Side-chain changes in a minibinder against a fungal jacalin-type lectin domain

The starting design was an 80-residue helical minibinder, modelled with its second helix lying across strands and a loop of the target, a jacalin-type lectin domain-containing protein from Agaricales. All structures and binding effects here were computed from models of the interface, not measured.

Target: MTLVAIRSVQFPNRYVRLDGQGVSTLTGPGGGKVNTQTFIGTYETFILQLNDDKTVSFGSTVFKDVFIRMSAAGVPQGENVTGGGGTVNGQFTARTLERFHIHQKADAPGQYKGVVGIESVESPGRFLRLDGNAGLVNVQGVFKTYEEFEILVVG

Starting design: MSEDEEIDKEVDKFIKLLEELYEEAKKKGEDNVAAVLNAYINYLKRTPDPKVKEKFMKKQMEFLKKHFGEEVLERLRRRR

The two are predicted to dock like this:
Amino acid sequence: MTLVAIRSVQFPNRYVRLDGQGVSTLTGPGGGKVNTQTFIGTYETFILQLNDDKTVSFGSTVFKDVFIRMSAAGVPQGENVTGGGGTVNGQFTARTLERFHIHQKADAPGQYKGVVGIESVESPGRFLRLDGNAGLVNVQGVFKTYEEFEILVVG
Amino acid sequence: MSEDEEIDKEVDKFIKLLEELYEEAKKKGEDNVAAVLNAYINYLKRTPDPKVKEKFMKKQMEFLKKHFGEEVLERLRRRR
């Protein structure tokens, strides 16, 4: 079991936060709230799960079996949506919208910088986005600066 | 050699194993596995306390065995 924080590169004092309150069963739209935090507390610490199909999921350490969910509805592949779109929240169990491909930005072997994009498996070309000024975590159809993260092992 | 120096030497061998596994995963197109290994390598390289690194190394051997097979333990031993 590997514990990680998800830190924004563009806003390096901002971390992805999952509040899974009320997420105790599988629901179509998901629930809870994903937003930002300026420190690594328990809501910002995730279980890094490597699934059997080699995809990655981020599980809450506070809310049992609750995972980060990304719905890219309204966010077309390859399109920069002003302010981002879609919905990032929580879901009970790691199903289809809770699985990600991790894309390293740099092709510098041996450097291990760890700057990544977090791409939806179900919605290819759609990436997790964090806007530290708005305090918002949502979805973007391009891999640019607000979609750059570091996955930091914390324990 | 002190206990801490022995731990750091063992951790260094583990980092080299992780780097090999990373390259193997990249070659096979298993990019998510490679990303996990990258996070492990970065953690170990930035962590100064030998006992913290040793605990992490032992904990992650279970992950490595699961995803790369029991032979990963033998690969680590042969670097001694």
């Amino acid at each position: 079991m590997t514990l990680v924080a998800i830190r924004s590169v563009q806003f390096p004092n901002r971390y992805v936060r999952l509040d899974g309150q009320g997420v105790s069963t599988l629901t179509g739209p998901g629930g809870g709230k994903v937003n930002t935090q300026t420190f690594i507390g328990t809501y910002e610490t995730f279980i890094l799960q490597l699934n059997d199909d080699k995809t990655v999921s981020f599980g809450s350490t506070v809310f049992k079996d609750v995972f980060i969910r990304m719905s890219a509805a309204g966010v077309p592949q390859g399109e920069n949506v002003t302010g981002g779109g879609g919905t990032v929240n929580g879901q009970f169990t790691a199903r289809t919208l809770e699985r990600f491909h991790i894309h390293q930005k740099a092709d510098a072997p041996g450097q291990y910088k760890g700057v990544v994009g977090i791409e939806s498996v179900e919605s290819p070309g759609r990436f997790l986005r964090l806007d530290g000024n708005a305090g918002l975590v949502n979805v973007q159809g391009v891999f640019k600066t607000y979609e750059e993260f570091e996955i930091l092992v914390v324990g | 050699m002190s206990e801490d120096e022995e731990i750091d030497k063992e951790v260094d061998k583990f980092i080299k194993l992780l780097e090999e596994l990373y390259e193997e995963a990249k070659k096979k197109g298993e990019d998510n596995v490679a990303a996990v290994l990258n996070a492990y390598i970065n953690y170990l390289k930035r962590t100064p306390d030998p006992k913290v690194k040793e605990k992490f190394m032992k904990k992650q051997m279970e992950f490595l065995k699961k995803h790369f097979g029991e032979e990963v333990l033998e690969r680590l031993r042969r670097r001694r």

Along helix 2, binder N32 hydrogen-bonded to the target backbone, while V33, A35 and V36 rested on target L50, I102 and L48, respectively. Farther on, binder Y43 and R46 met target V153. Helix 1 flanked target Q104 and Y112, and helix 3 reached target M1, T2, L50 and V153. Each trial was built on, and compared with, the best design so far, called the working design. Changed residues always belong to the binder, and their contact partners to the target.

1. D31E and N32S altered the start of helix 2. D31 had only grazed target I102, whereas N32 had hydrogen-bonded to H101 and the backbone of K54, F100 and I102. The pair came out ahead in the prediction and became the working design. E31 lay against H103 and bonded to the Q104 backbone, and S32 kept the I102 backbone bond. Glutamate's extra reach may have outweighed the lost asparagine bonds, though the changes were not tested separately.

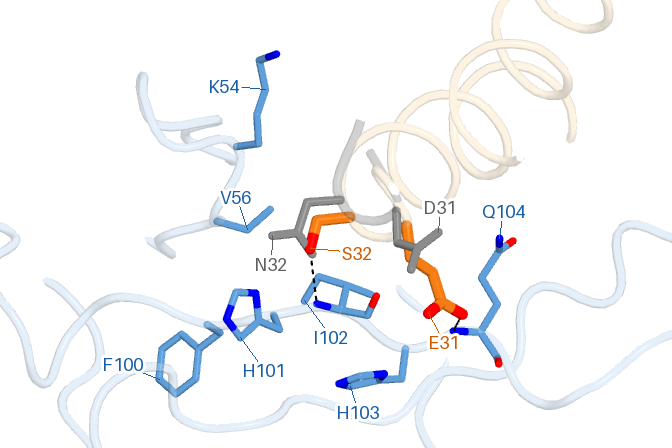
D31E and N32S near target K54 and F100 to Q104, with old side chains gray, new ones orange and target residues blue. Here and below, any dashes link polar atoms that lie close in one sampled model; only those that persist from model to model count as bonds in the text.

2. A35I and V36I enlarged neighboring helix 2 residues, which had rested on target I102 and Q104, and on L48, respectively. This was expected to reduce affinity and was dropped. I35 added contacts with H103 and V116, and I36 with L50, but binder Y22 no longer leaned on target Q104. The extra bulk may have crowded an already close fit.

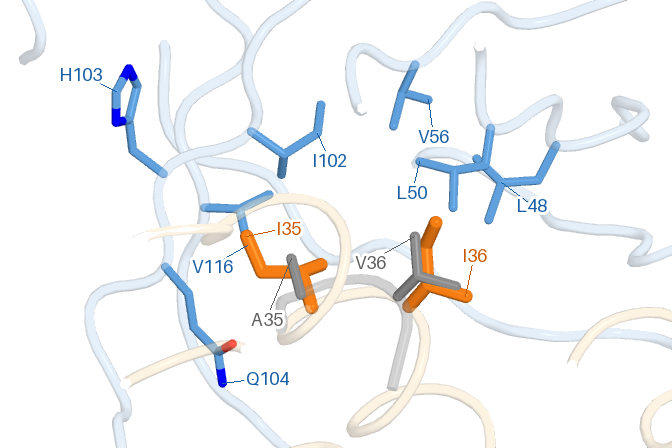
A35I and V36I with target L48, L50, I102, H103, Q104 and V116.

3. N38A and Y40Q came next, in mid-helix 2. N38 had skimmed target Q104, K113 and G114, and Y40 had lain against T2 and hydrogen-bonded to it. The variant outperformed the working design in silico and replaced it. Q40 kept the T2 bond, while A38 made only light contact. Binder K26 gained a bond to target Q104, and binder N42 regained one to the Y112 backbone. Smaller side chains perhaps let the helix settle more closely.

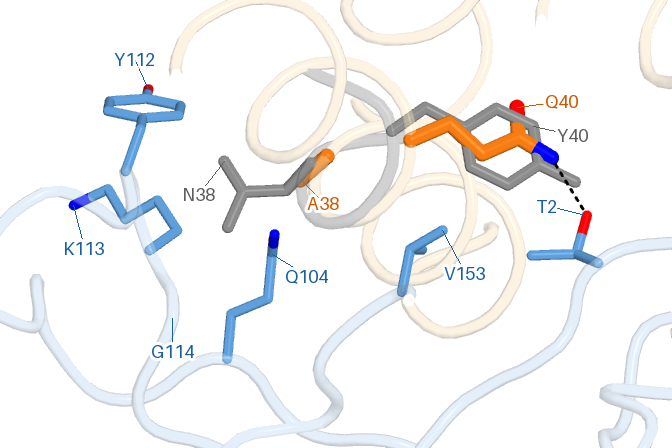
N38A and Y40Q with target T2, Q104, Y112, K113, G114 and V153.

4. E31D shortened the glutamate now bonded to target H103 and the Q104 backbone, and A39S added a hydroxyl where alanine had brushed I151 and V153. Together they were predicted to destabilize the complex greatly, and neither was kept. D31 lost those bonds despite retaining the charge, which suggests that length mattered. S39 found no hydrogen-bond partner beside its nonpolar neighbors and may also have contributed.

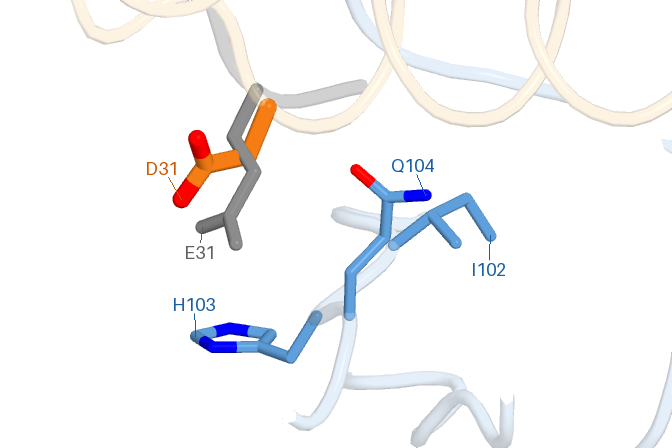
E31D beside target I102, H103 and Q104.

5. A34G and R46A trimmed helix 2. A34 had been just within reach of target Q104, while R46 had hydrogen-bonded to Q111 and the V153 backbone. Predicted affinity was essentially unchanged, so the working design stayed. G34 remained marginal and A46 made no lasting contact. The arginine's bonds apparently added little, perhaps because water competed for them.

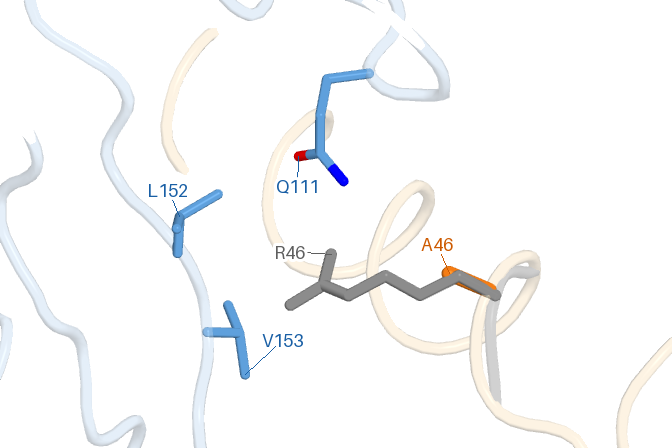
R46A with target Q111, L152 and V153.

6. E30L replaced a loop residue lying against target K54, and F63V removed a helix 3 ring that had covered L50. The pair underperformed in silico and was set aside. L30 still touched K54 but could not complement its charge, and V63 left L50 for a faint contact with M1. Either loss could explain the result.

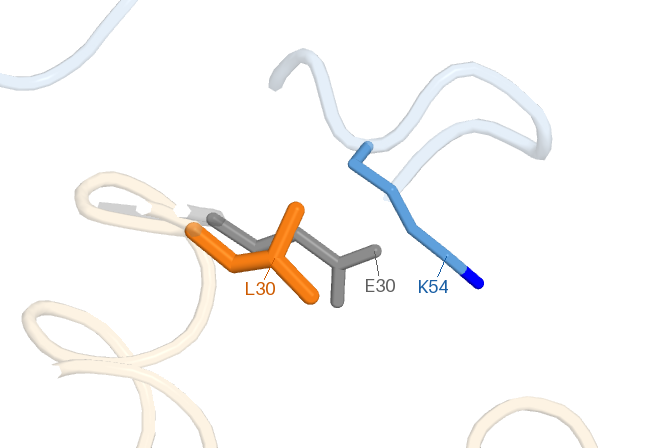
E30L beside target K54.

7. A34G, again near target Q104, was paired with Q60M in helix 3, where glutamine had hydrogen-bonded to T2 and the M1 backbone. This variant came out far behind in the prediction and was discarded. The binder shifted, M60 settled against V153, and binder E31 no longer lay along target H103 and Q104. Since A34G had been tolerated alongside R46A, the loss of glutamine's bonds was the likelier cause.

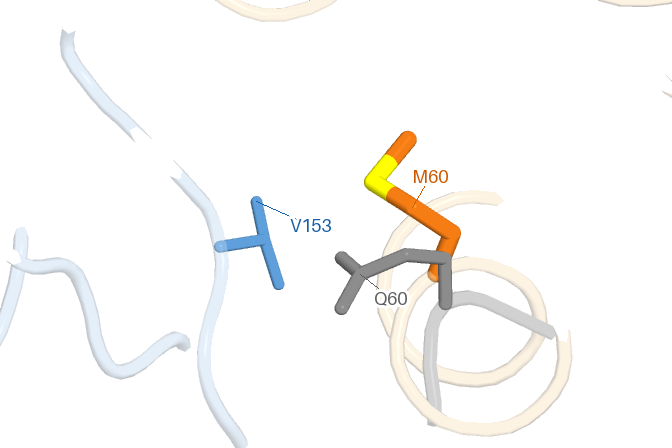
Q60M and target V153, with the old binder superimposed on the new pose.

8. E31R reversed the charge that had engaged target H103 and Q104, and A35V added branching against I102 and Q104. A large reduction in affinity was expected, and both were dropped. R31 only brushed I102. V35 reached V116, but binder Y22 and K26 lost their bonds to target Q104. Arginine could not accept hydrogen bonds as glutamate did, and valine may have crowded the site.

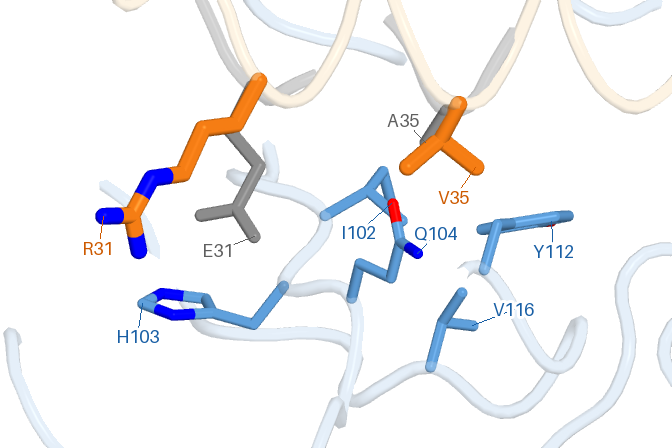
E31R and A35V with target I102, H103, Q104, Y112 and V116.

9. E30Q neutralized the loop residue beside target K54, and Y43H changed the helix 2 ring spanning V153 and V154. The combination was expected to hurt and went no further. Q30 drew away from K54, while H43 bonded to the V153 backbone but gave up V154. That bond presumably did not make up for the lost charge or the smaller ring.

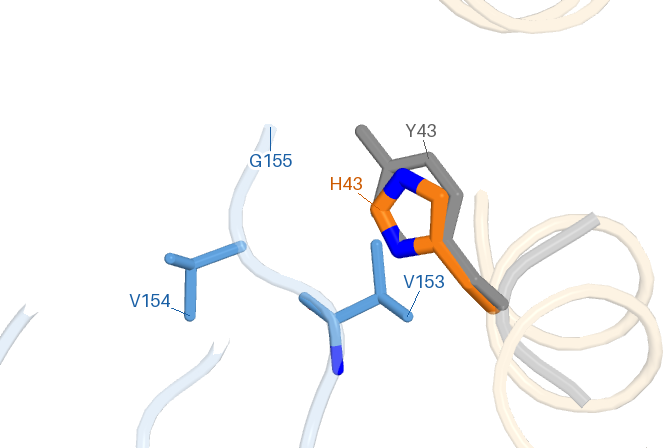
Y43H with target V153, V154 and G155.

10. Y22H changed a helix 1 ring that had bonded to target Q104 and leaned on Y112, and A38R lengthened a residue loosely adjoining both. The variant came out about level in the prediction and was not adopted. H22 kept the Q104 bond, R38 bonded to the Y112 backbone, and binder K26 switched from target Q104 to Y112. Binder Q40 lost its bond to target T2, so gains and losses may have cancelled.

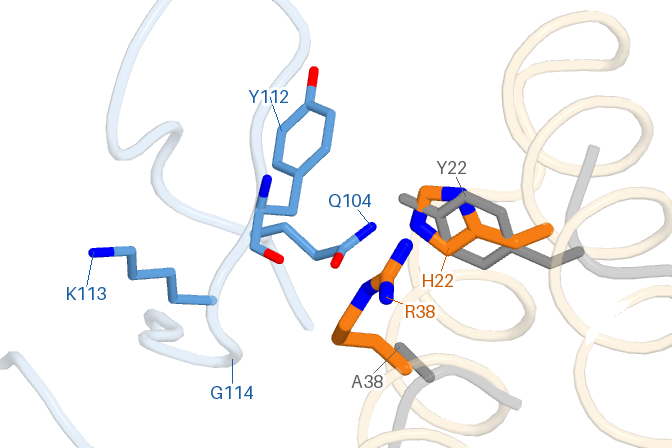
Y22H and A38R with target Q104, Y112, K113 and G114.

11. E30V and E31Y replaced adjacent glutamates, the first against target K54, the second bonded to H103 and Q104. They were predicted to destabilize the complex severely and were rejected. V30 still met K54, but Y31 merely skimmed I102 and Q104. Like aspartate and arginine, tyrosine failed to reproduce glutamate's bonds, a plausible source of the penalty along with the lost charge at 30.

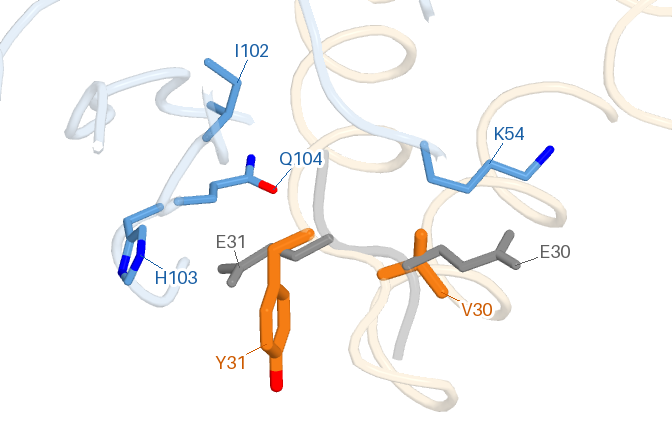
E30V and E31Y with target K54, I102, H103 and Q104.

12. A39S, at the alanine near target I151 and V153, was combined with Y43L, at the ring over V153 and V154. The pair underperformed by a wide margin in silico and was not retained. The binder moved, with S39 bonding to the G114 and I151 backbone and L43 meeting L152. Binder E31 lost its bond to the target Q104 backbone, suggesting that the new contacts came at the expense of better ones.

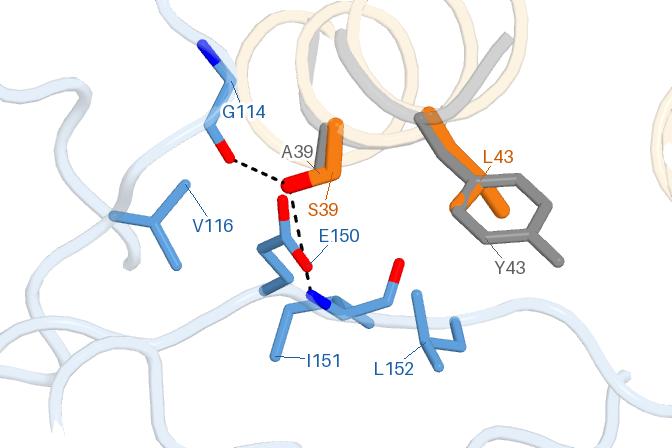
A39S and Y43L with target G114, V116, E150, I151 and L152, the old binder superimposed on the new pose.

13. S32G removed the hydroxyl bonded to the target I102 backbone, and A39P put proline in helix 2 near I151 and V153. The prediction placed this variant behind, and the working design stood. G32 lost the bond, P39 pressed against I151, and binder E31 lost its bond to the target Q104 backbone. Glycine and proline both tend to weaken helices, which may have compounded these losses.

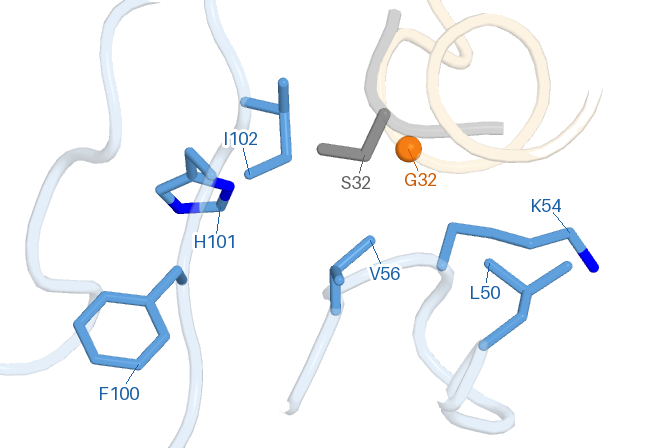
S32G with target L50, K54, V56, F100, H101 and I102.

14. A35H and N42Y introduced rings into helix 2. A35 had sat against target I102 and Q104, and N42 had touched Q111 and bonded to the Y112 backbone. Affinity was expected to fall, so neither was carried forward. H35 traded Q104 for V116, and Y42 lay against Y112 and K113 without the bond. As with valine at 35, binder Y22 and K26 lost their bonds to target Q104, again hinting at crowding.

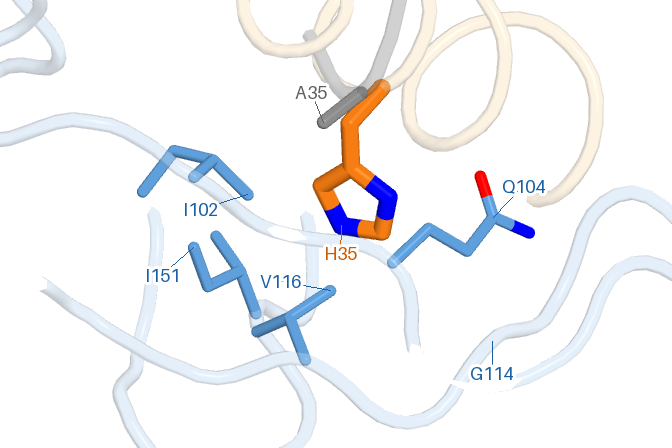
A35H with target I102, Q104, G114, V116 and I151.

15. Q40M replaced the amide bonded to target T2, and F63W enlarged the ring on L50. The pair was expected neither to help nor to hurt appreciably, and was left out. M40 lost the bond, while W63 preserved the L50 contact. Either ring seemed to serve at 63, and the bond from 40 looked dispensable, unless opposing effects cancelled.

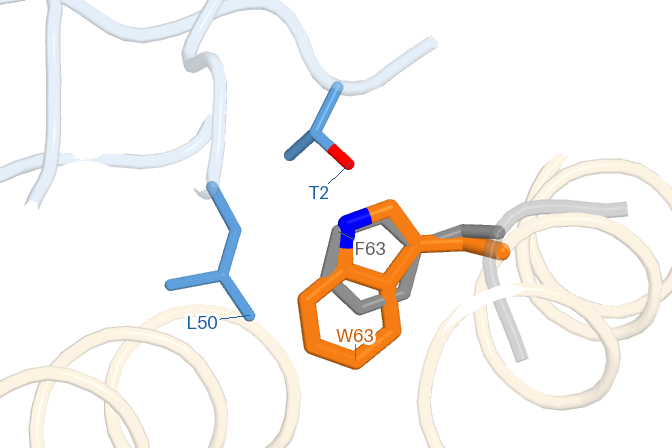
F63W with target T2 and L50.

16. R46E reversed the charge of the residue bonded to target Q111 and the V153 backbone, and F63R put a charge in place of the ring on L50. The variant came out well behind in the prediction and was dropped. E46 made no persistent contact, and R63 left L50 to bond to T2. Because alanine had been tolerated at 46, losing the ring or introducing either charge probably mattered more than losing R46's bonds.

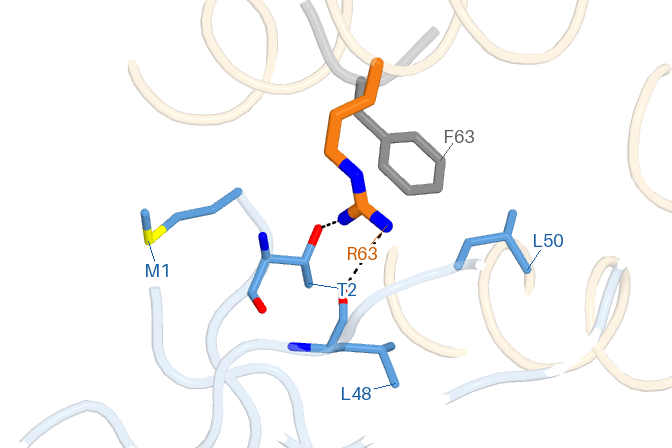
F63R with target M1, T2, L48 and L50.

The best design overall was that of trial 3, carrying D31E, N32S, N38A and Y40Q. It came out far ahead of the start in the prediction, with a confidently modelled interface.

Final design: MSEDEEIDKEVDKFIKLLEELYEEAKKKGEESVAAVLAAQINYLKRTPDPKVKEKFMKKQMEFLKKHFGEEVLERLRRRR

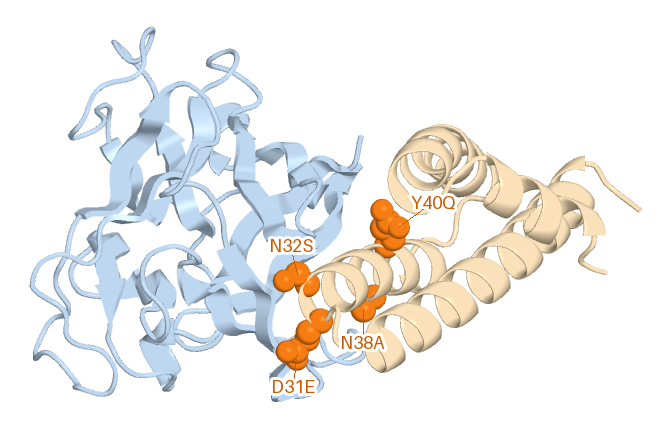
The final complex, with the target pale blue, the binder pale orange and side chains differing from the start as orange spheres.

With changes always made in pairs, individual preferences remained inferences. The predictions favored a closely seated helix 2, with glutamate at binder position 31 reaching target H103 and Q104, serine at 32 bonding to the I102 backbone, and alanine at 35 and 39. They also favored an aromatic ring at binder 63 on target L50, tyrosine at 43 over V153 and V154, and glutamine at 60 bonding to M1 and T2. Glutamate at 30 and asparagine at 42 appeared worth keeping, while binder positions 22, 34, 38, 40 and 46 allowed some variation. The models argued for avoiding bulk at 35, serine or proline at 39, and the loss of the rings at 43 and 63 or the hydrogen bonds from 31 and 60.